# Fitting a minibinder to a cupin surface

A surface built from strands and loops poses a mixed chemical problem: nonpolar groups need covering, while backbone and charged groups need partners to replace the water they lose. Here that surface belonged to a cupin domain-containing protein from Alphaproteobacteria, and the binder was a 65-residue minibinder.

Target sequence: MKTLLPLACAATLSTGAAQAADVVSHGSTEAVMASQETFTGAVIYEPLLPANELNGHNTGMVTFPPGARTAWHSHPRGQTLIVTSGHGWIQERDGDRIEIRTGDTVWCPPNVEHWHGATDSSLMSHIALTYFEGDTNVTWGELVSDDEYALTK

Starting binder: MRKRRELDFSDPEFIRDNIEFLRYLLTTSPKAFEEMMERQEEYFTKRGRKDAADFYDRLERELRA

The predicted pose of the binder on its target:
Amino acid sequence: MKTLLPLACAATLSTGAAQAADVVSHGSTEAVMASQETFTGAVIYEPLLPANELNGHNTGMVTFPPGARTAWHSHPRGQTLIVTSGHGWIQERDGDRIEIRTGDTVWCPPNVEHWHGATDSSLMSHIALTYFEGDTNVTWGELVSDDEYALTK
Amino acid sequence: MRKRRELDFSDPEFIRDNIEFLRYLLTTSPKAFEEMMERQEEYFTKRGRKDAADFYDRLERELRA
């Protein structure tokens, strides 16, 4: 009995077809202004990949012009930020304000209240991966005042 | 702790980074571009930057040229 083993890569062409990669092209989603109830300044949100059952997070690109920032907020399952442009700040409640910059990856731990945004002199953009607990991925608090933002107290 | 200087609208790094994003936004989402320009001018004006209106007007003219 002679058995020929076919090349494994020939068989793989058909098995992945139903699960092809899902690409969101750069610039393909319409940007929207973030709510002034939860953001200060003209923050731009570009939705990227939505959550699904397998990944458990959504993905968006967020751009902060100088001075713009989130409200105080927390995430029940945390949030990953990947800074793609410029310089920003992040601060946990009662913590130090920390600079973040292009190329940085930031982990915001579950249920820790914080804010982030641009510095007062630079635009900042980041990707956000925001993880769900059930239907919830964020709890919003109050806006960050100019005095809190600038550390002038 | 050393105070940072206020935003300098003539800073070449600030201009470069802002122009690249704003040009992208003007191309991909022109309604969001217009709202961003208006809201950022208001943001700085309310905070005492009297030069914000002239700066954002010049910037928009440059981007649309």

Every structure and binding effect here was computed, and none was measured. All mutations were in the binder, and each mutant was compared with the parent sequence, meaning the best design up to that point.

## 1. p.Thr28Asn and p.Arg47Ala

The model suggested that p.Thr28Asn with p.Arg47Ala left affinity lower than before. Asparagine still touched target Gly27 from the first helix, but alanine in the second helix gave up the salt bridge to target Asp146. That loss may have contributed, although binder contacts with target Pro66 also faded.

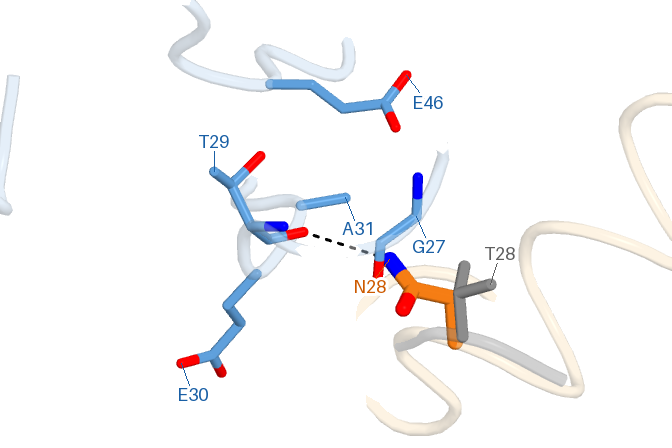
The p.Thr28Asn site near target Gly27 and Ala31, with the old side chain gray, the new one orange and target residues blue. Here and below, any dashes link polar atoms that lie close in one sampled model; a bond that most other predictions lack is treated as absent in the text.

## 2. p.Arg4Ile and p.Ala32Arg

Were the binder to take on p.Arg4Ile and p.Ala32Arg, the predicted result would be essentially no change in binding. In the N-terminal loop, isoleucine lost the salt bridge to target Asp120. Binder Arg32 reached target Val32 as well as Ala31, so gains and losses may have cancelled.

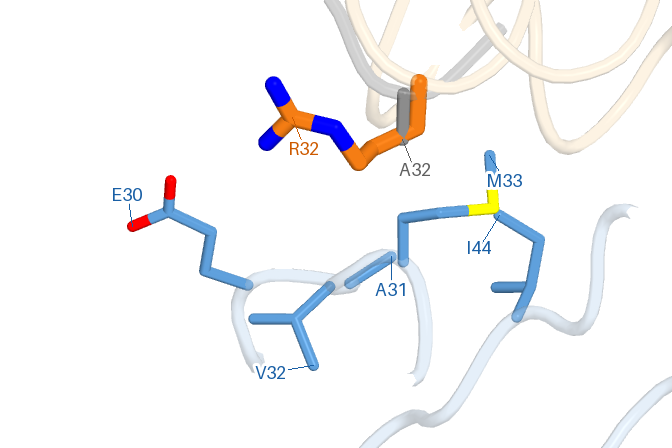
The p.Ala32Arg site beside target Ala31 and Val32.

## 3. p.Leu25Val and p.Phe44Trp

The mutant with p.Leu25Val and p.Phe44Trp was predicted to be far less able to bind. The shorter valine no longer reached target Ile44, and the bulkier tryptophan only grazed target Pro66. Both helices thus lost nonpolar contact, a plausible cause that could not be assigned to either mutation alone.

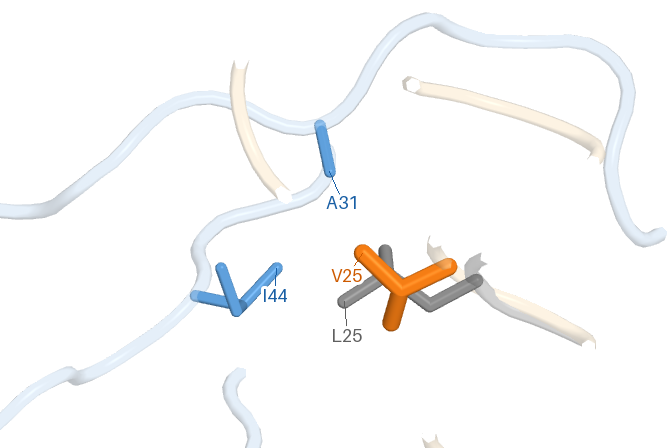
The p.Leu25Val site facing target Ile44 and Ala31.

## 4. p.Arg39Val and p.Phe44Met

Together, p.Arg39Val and p.Phe44Met helped predicted binding. In the second helix, valine let go of target Gln36 but kept Met33 and Ala42, while methionine preserved the contact with target Pro66. A compact, uncharged side chain may have suited that greasy patch better than arginine. This mutant became the parent sequence.

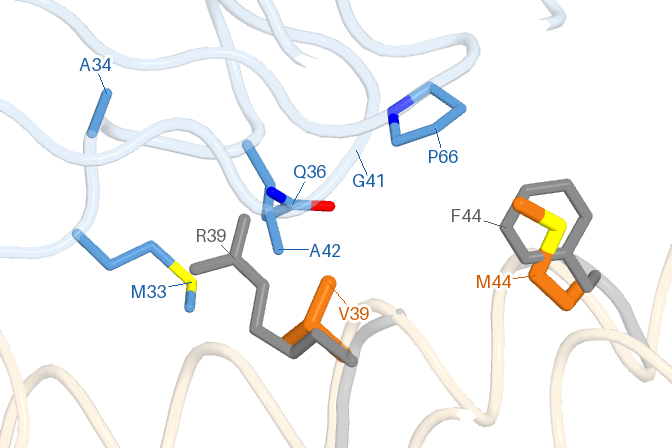
The p.Arg39Val and p.Phe44Met sites with target Met33, Ala42 and Pro66.

## 5. p.Arg4Glu and p.Thr28Lys

Looking at p.Arg4Glu with p.Thr28Lys, the computed binding verdict was unfavorable. Glutamate removed a like-charge encounter with target Arg97 but found no stable partner. Lysine hydrogen-bonded to the backbone of target Gly27 and Thr29, yet binder Tyr24 and Ser29 lost their own bonds to that loop.

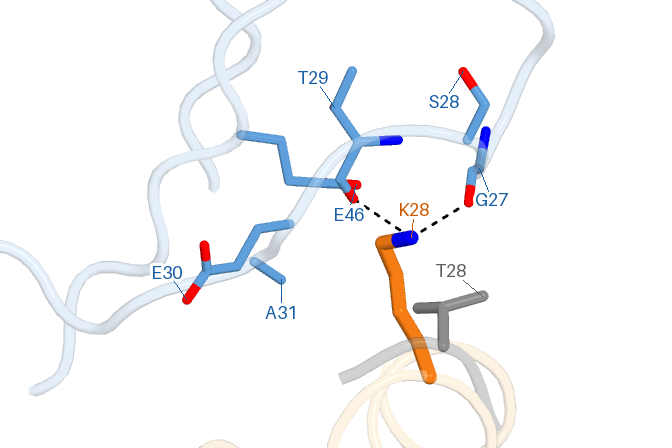
The p.Thr28Lys site against target Gly27, Thr29, Glu30 and Ala31.

## 6. p.Arg5His, p.Glu13Met and p.Leu25Val

The model suggested that p.Arg5His, p.Glu13Met and p.Leu25Val together lowered affinity. Binder His5 gained a backbone hydrogen bond to target Asp120, position 13 stayed out of contact, and valine this time still touched target Ile44. Binder Met36 slipped off target Pro65, but the contacts offered no clear explanation.

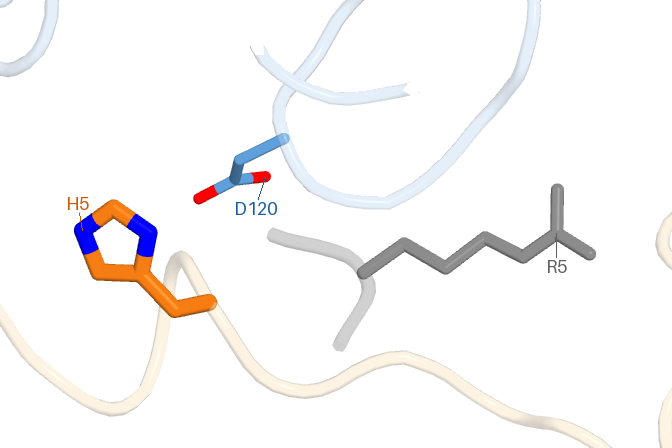
The p.Arg5His site near target Asp120, with the old binder laid onto the new pose.

## 7. p.Leu7Ile and p.Met36Ala

With p.Leu7Ile and p.Met36Ala, the expected result was about the same binding. Isoleucine preserved the loop's contacts with target Pro66 and Ser121. Alanine, in the second helix, kept target Ile44 but lost Ala42 and Pro65, suggesting that methionine's full reach was dispensable.

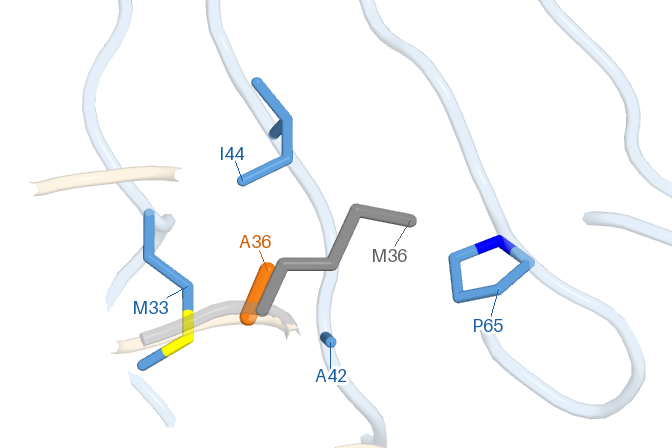
The p.Met36Ala site facing target Ala42, Ile44 and Pro65.

## 8. p.Lys3His and p.Ser29Phe

The p.Lys3His and p.Ser29Phe mutant was predicted to bind much more poorly. It could not be placed reliably on the target, so its contacts were unknown. Binder Lys3 had lacked a steady partner, whereas Ser29, between the helices, had hydrogen-bonded to the backbone of target Ala31. Crowding by the phenyl ring was one possible cause.

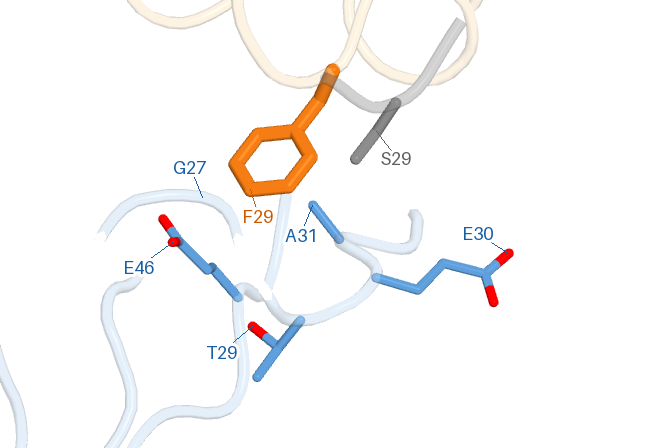
The p.Ser29Phe site near target Glu30 and Ala31.

## 9. p.Phe14Val, p.Met44Phe and p.Ala52Gly

The combination of p.Phe14Val, p.Met44Phe and p.Ala52Gly improved modelled binding. Binder Val14 left target Pro66 and merely brushed Ser121 and Ser122, the restored Phe44 covered that proline, and position 52 stayed off the interface. Binder Arg2 gained a salt bridge to target Asp104, so the N-terminal loop may have settled more favorably. All three mutations were carried forward.

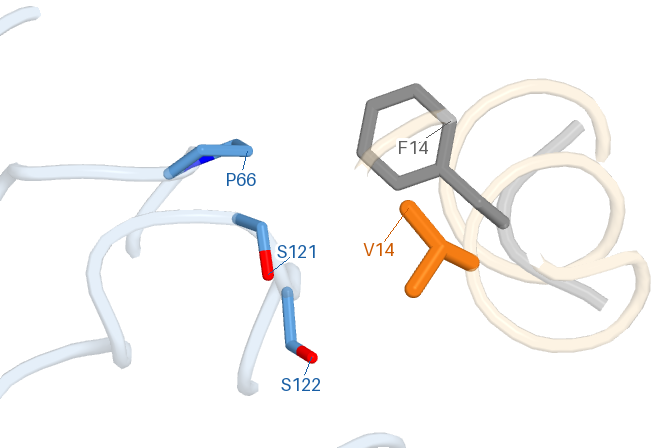
The p.Phe14Val site with target Pro66, Ser121 and Ser122.

## 10. p.Thr28Lys and p.Glu35Arg

For p.Thr28Lys with p.Glu35Arg, the predicted binding verdict was neutral. Lysine again bonded to the target backbone at Gly27 and Thr29 while binder Tyr24 and Ser29 lost backbone bonds, apparently an even trade. Binder position 35 touched target Met33 with either charge, perhaps through the side chain's carbon stem.

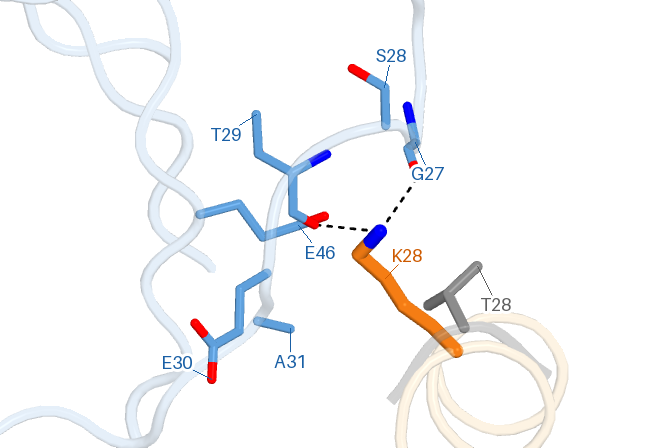
The p.Thr28Lys site with target Gly27, Thr29 and Glu46.

## 11. p.Thr28Lys, p.Val39Met and p.Asp57Glu

The model suggested that p.Thr28Lys, p.Val39Met and p.Asp57Glu left affinity about where it was. Lysine repeated its exchange of hydrogen bonds. Methionine kept target Met33 and Ala42 while swapping Gly41 for Gln36, so this patch seemed to accept either nonpolar residue. Binder position 57, in the third helix, made no lasting contact.

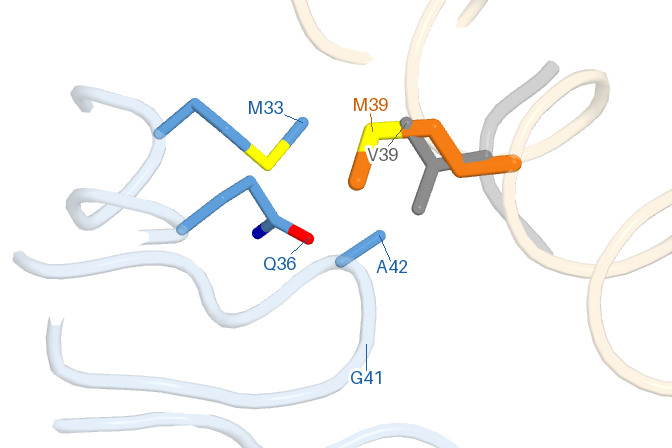
The p.Val39Met site among target Met33, Gln36, Gly41 and Ala42.

## 12. p.Phe21Met, p.Phe44Leu and p.Arg49Lys

Were the binder to take on p.Phe21Met, p.Phe44Leu and p.Arg49Lys, a loss of binding would be expected. Binder Phe21 had spanned target Ile44, Thr63 and Leu123, but methionine reached only Thr63. Leucine lost target Pro66, and lysine, like arginine, just skimmed target Asp120. Reduced nonpolar coverage seemed the likeliest cause.

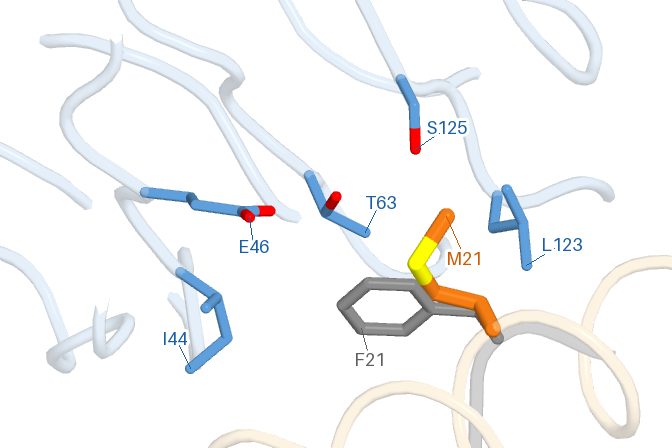
The p.Phe21Met site facing target Ile44, Thr63 and Leu123.

## 13. p.Arg5Lys and p.Tyr56Ile

The p.Arg5Lys and p.Tyr56Ile mutant was predicted to be about as able to bind as the parent sequence. Lysine touched target His87 and kept the backbone hydrogen bond to target Glu99, a bond that needs no particular side chain. Isoleucine, in the third helix, gave up only glancing contact with target Pro65 and Pro66.

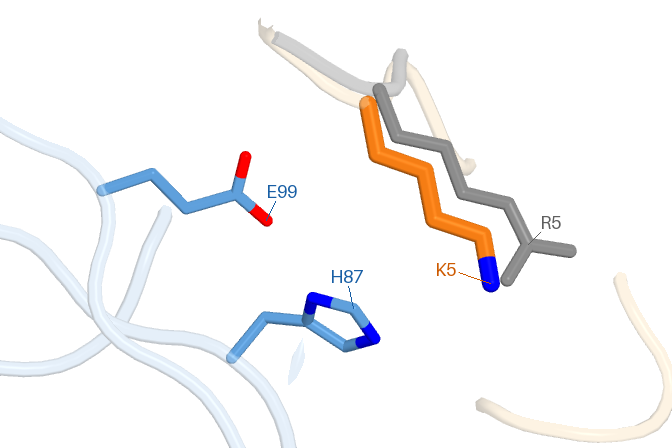
The p.Arg5Lys site beside target His87 and Glu99.

## 14. p.Arg4Glu and p.Ala32Leu

The pairing of p.Arg4Glu and p.Ala32Leu helped computed binding. Glutamate replaced the like-charge encounter with a salt bridge to target Arg97 and hydrogen-bonded to target Trp89. Leucine covered target Ala31, Val32 and Met33, where alanine had made little contact, although binder Ser29 lost its hold on target Ala31.

The same glutamate had found no partner in mutant 5, so its value probably depended on how the loop lay. Neither mutation was isolated, and both entered the parent sequence.

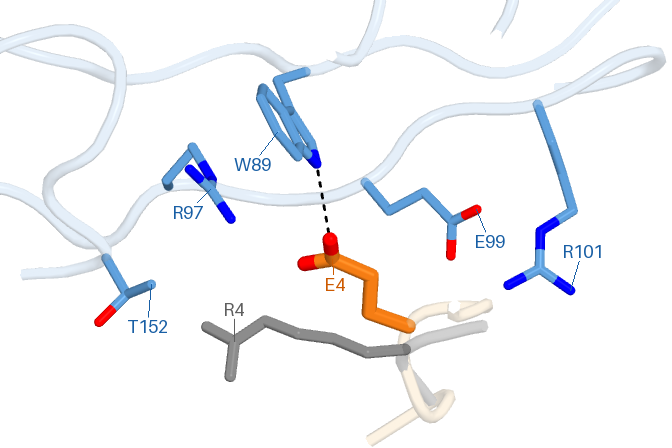
The p.Arg4Glu site with target Trp89, Arg97 and Glu99.

## 15. p.Glu4Ala and p.Gln40Trp

Looking at p.Glu4Ala with p.Gln40Trp, the predicted binding verdict was strongly unfavorable. Alanine lost the salt bridge to target Arg97 and the hydrogen bond to Trp89. Tryptophan lay against target Pro65 and Pro66 but did not reproduce glutamine's bonds to the backbone of target Ala42 and Pro66. Added bulk apparently could not replace these polar partnerships.

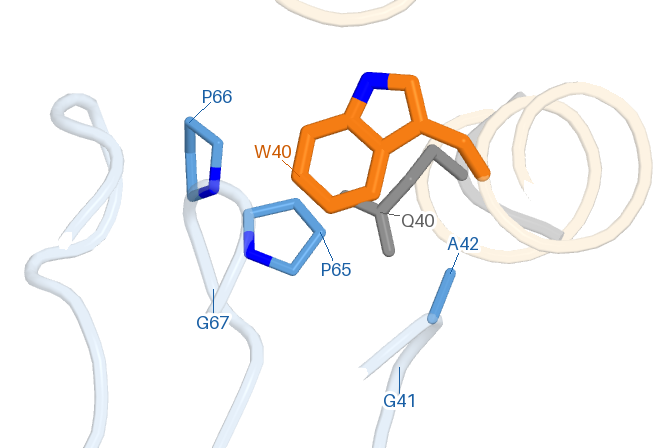
The p.Gln40Trp site near target Ala42, Pro65 and Pro66.

## 16. p.Thr28Lys and p.Met36Leu

The model suggested that p.Thr28Lys with p.Met36Leu left affinity roughly unchanged. Lysine once more bonded to the backbone of target Gly27 and Thr29, without evident benefit. Leucine retained target Ala42 and Ile44 but not Pro65, consistent with the earlier tolerance of alanine.

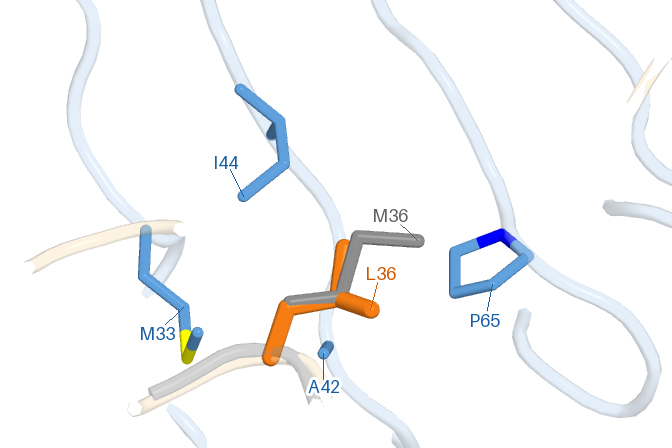
The p.Met36Leu site with target Ala42, Ile44 and Pro65.

## 17. p.Met36Leu and p.Glu38Lys

With p.Met36Leu and p.Glu38Lys, no real change in binding was expected. Leucine again gave up only target Pro65. Binder position 38 had no steady target contact before or after, which probably explained why reversing its charge mattered so little.

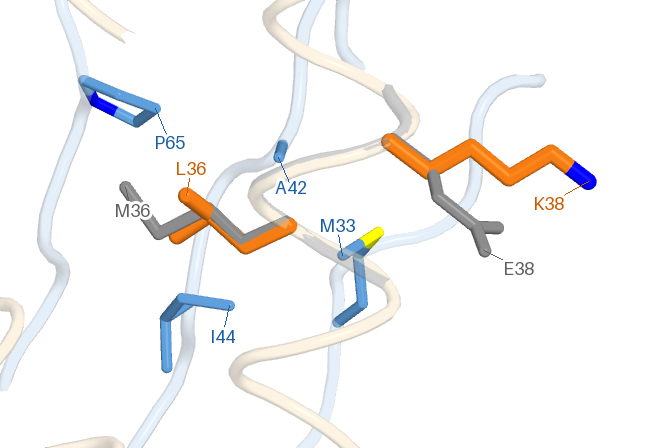
The mutant with p.Met36Leu and p.Glu38Lys, shown near target Ala42 and Ile44.

## 18. p.Asp8Thr, p.Thr28Lys and p.Met36Leu

The mutant carrying p.Asp8Thr, p.Thr28Lys and p.Met36Leu was predicted to bind about as well as the parent sequence. Lysine and leucine behaved as in mutant 16. The added loop threonine only brushed target Ser121, as aspartate had, so the negative charge there appeared unimportant.

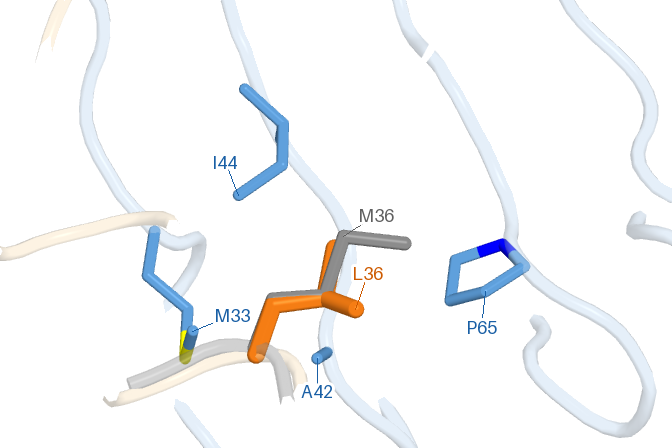
The p.Met36Leu site among target Met33, Ala42, Ile44 and Pro65.

## 19. p.Ile15Val and p.Val39Met

The combination of p.Ile15Val and p.Val39Met was neutral for modelled binding. Binder position 15, in the first helix, stayed clear of the target. Methionine again traded target Gly41 for Gln36 while keeping Met33 and Ala42, suggesting that extra length added little.

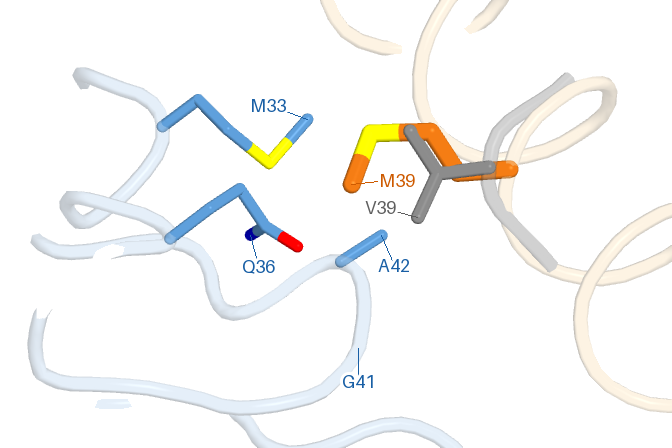
The p.Val39Met site beside target Met33, Gln36 and Ala42.

## What the predictions favored

The best design was mutant 14, which had a confidently modelled interface and was predicted to bind far better than the starting binder. It carried p.Arg4Glu, p.Phe14Val, p.Ala32Leu, p.Arg39Val and p.Ala52Gly, with position 44 back at phenylalanine.

Final binder: MRKERELDFSDPEVIRDNIEFLRYLLTTSPKLFEEMMEVQEEYFTKRGRKDGADFYDRLERELRA

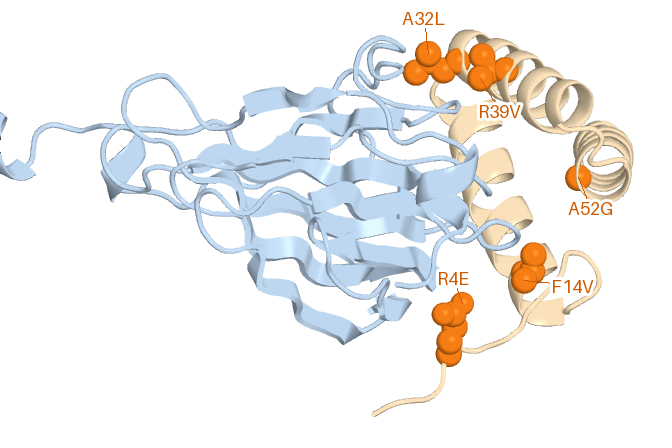
The whole final complex, with the target pale blue, the binder pale orange and side chains that differ from the start as orange spheres.

Because mutations always came in groups, the preferences at single positions remained inferences. The predictions favored a nonpolar center, with binder Phe21 and Leu25 over target Ile44, and phenylalanine or methionine at binder position 44 against target Pro66. Around target Met33, they favored leucine at binder position 32 and valine or methionine at 39. Binder position 36 accepted methionine, leucine or alanine.

Around that center, the favored design had well-matched polar groups. Binder Gln40 bonded to the target backbone, and binder Glu4, Arg2 and Arg47 paired with target Arg97, Asp104 and Asp146, respectively. Binder Tyr24 and Tyr43 hydrogen-bonded to target Glu46 and Arg69, though neither tyrosine was ever varied.

Lysine at binder position 28 offered new bonds but no predicted gain. The changes to avoid, judging by the mutants with weaker predicted binding, were shortening binder Leu25, replacing Phe21 with methionine, putting leucine or tryptophan at 44, forcing a large ring into 29 or 40, and stripping Glu4 or Arg47 back to alanine.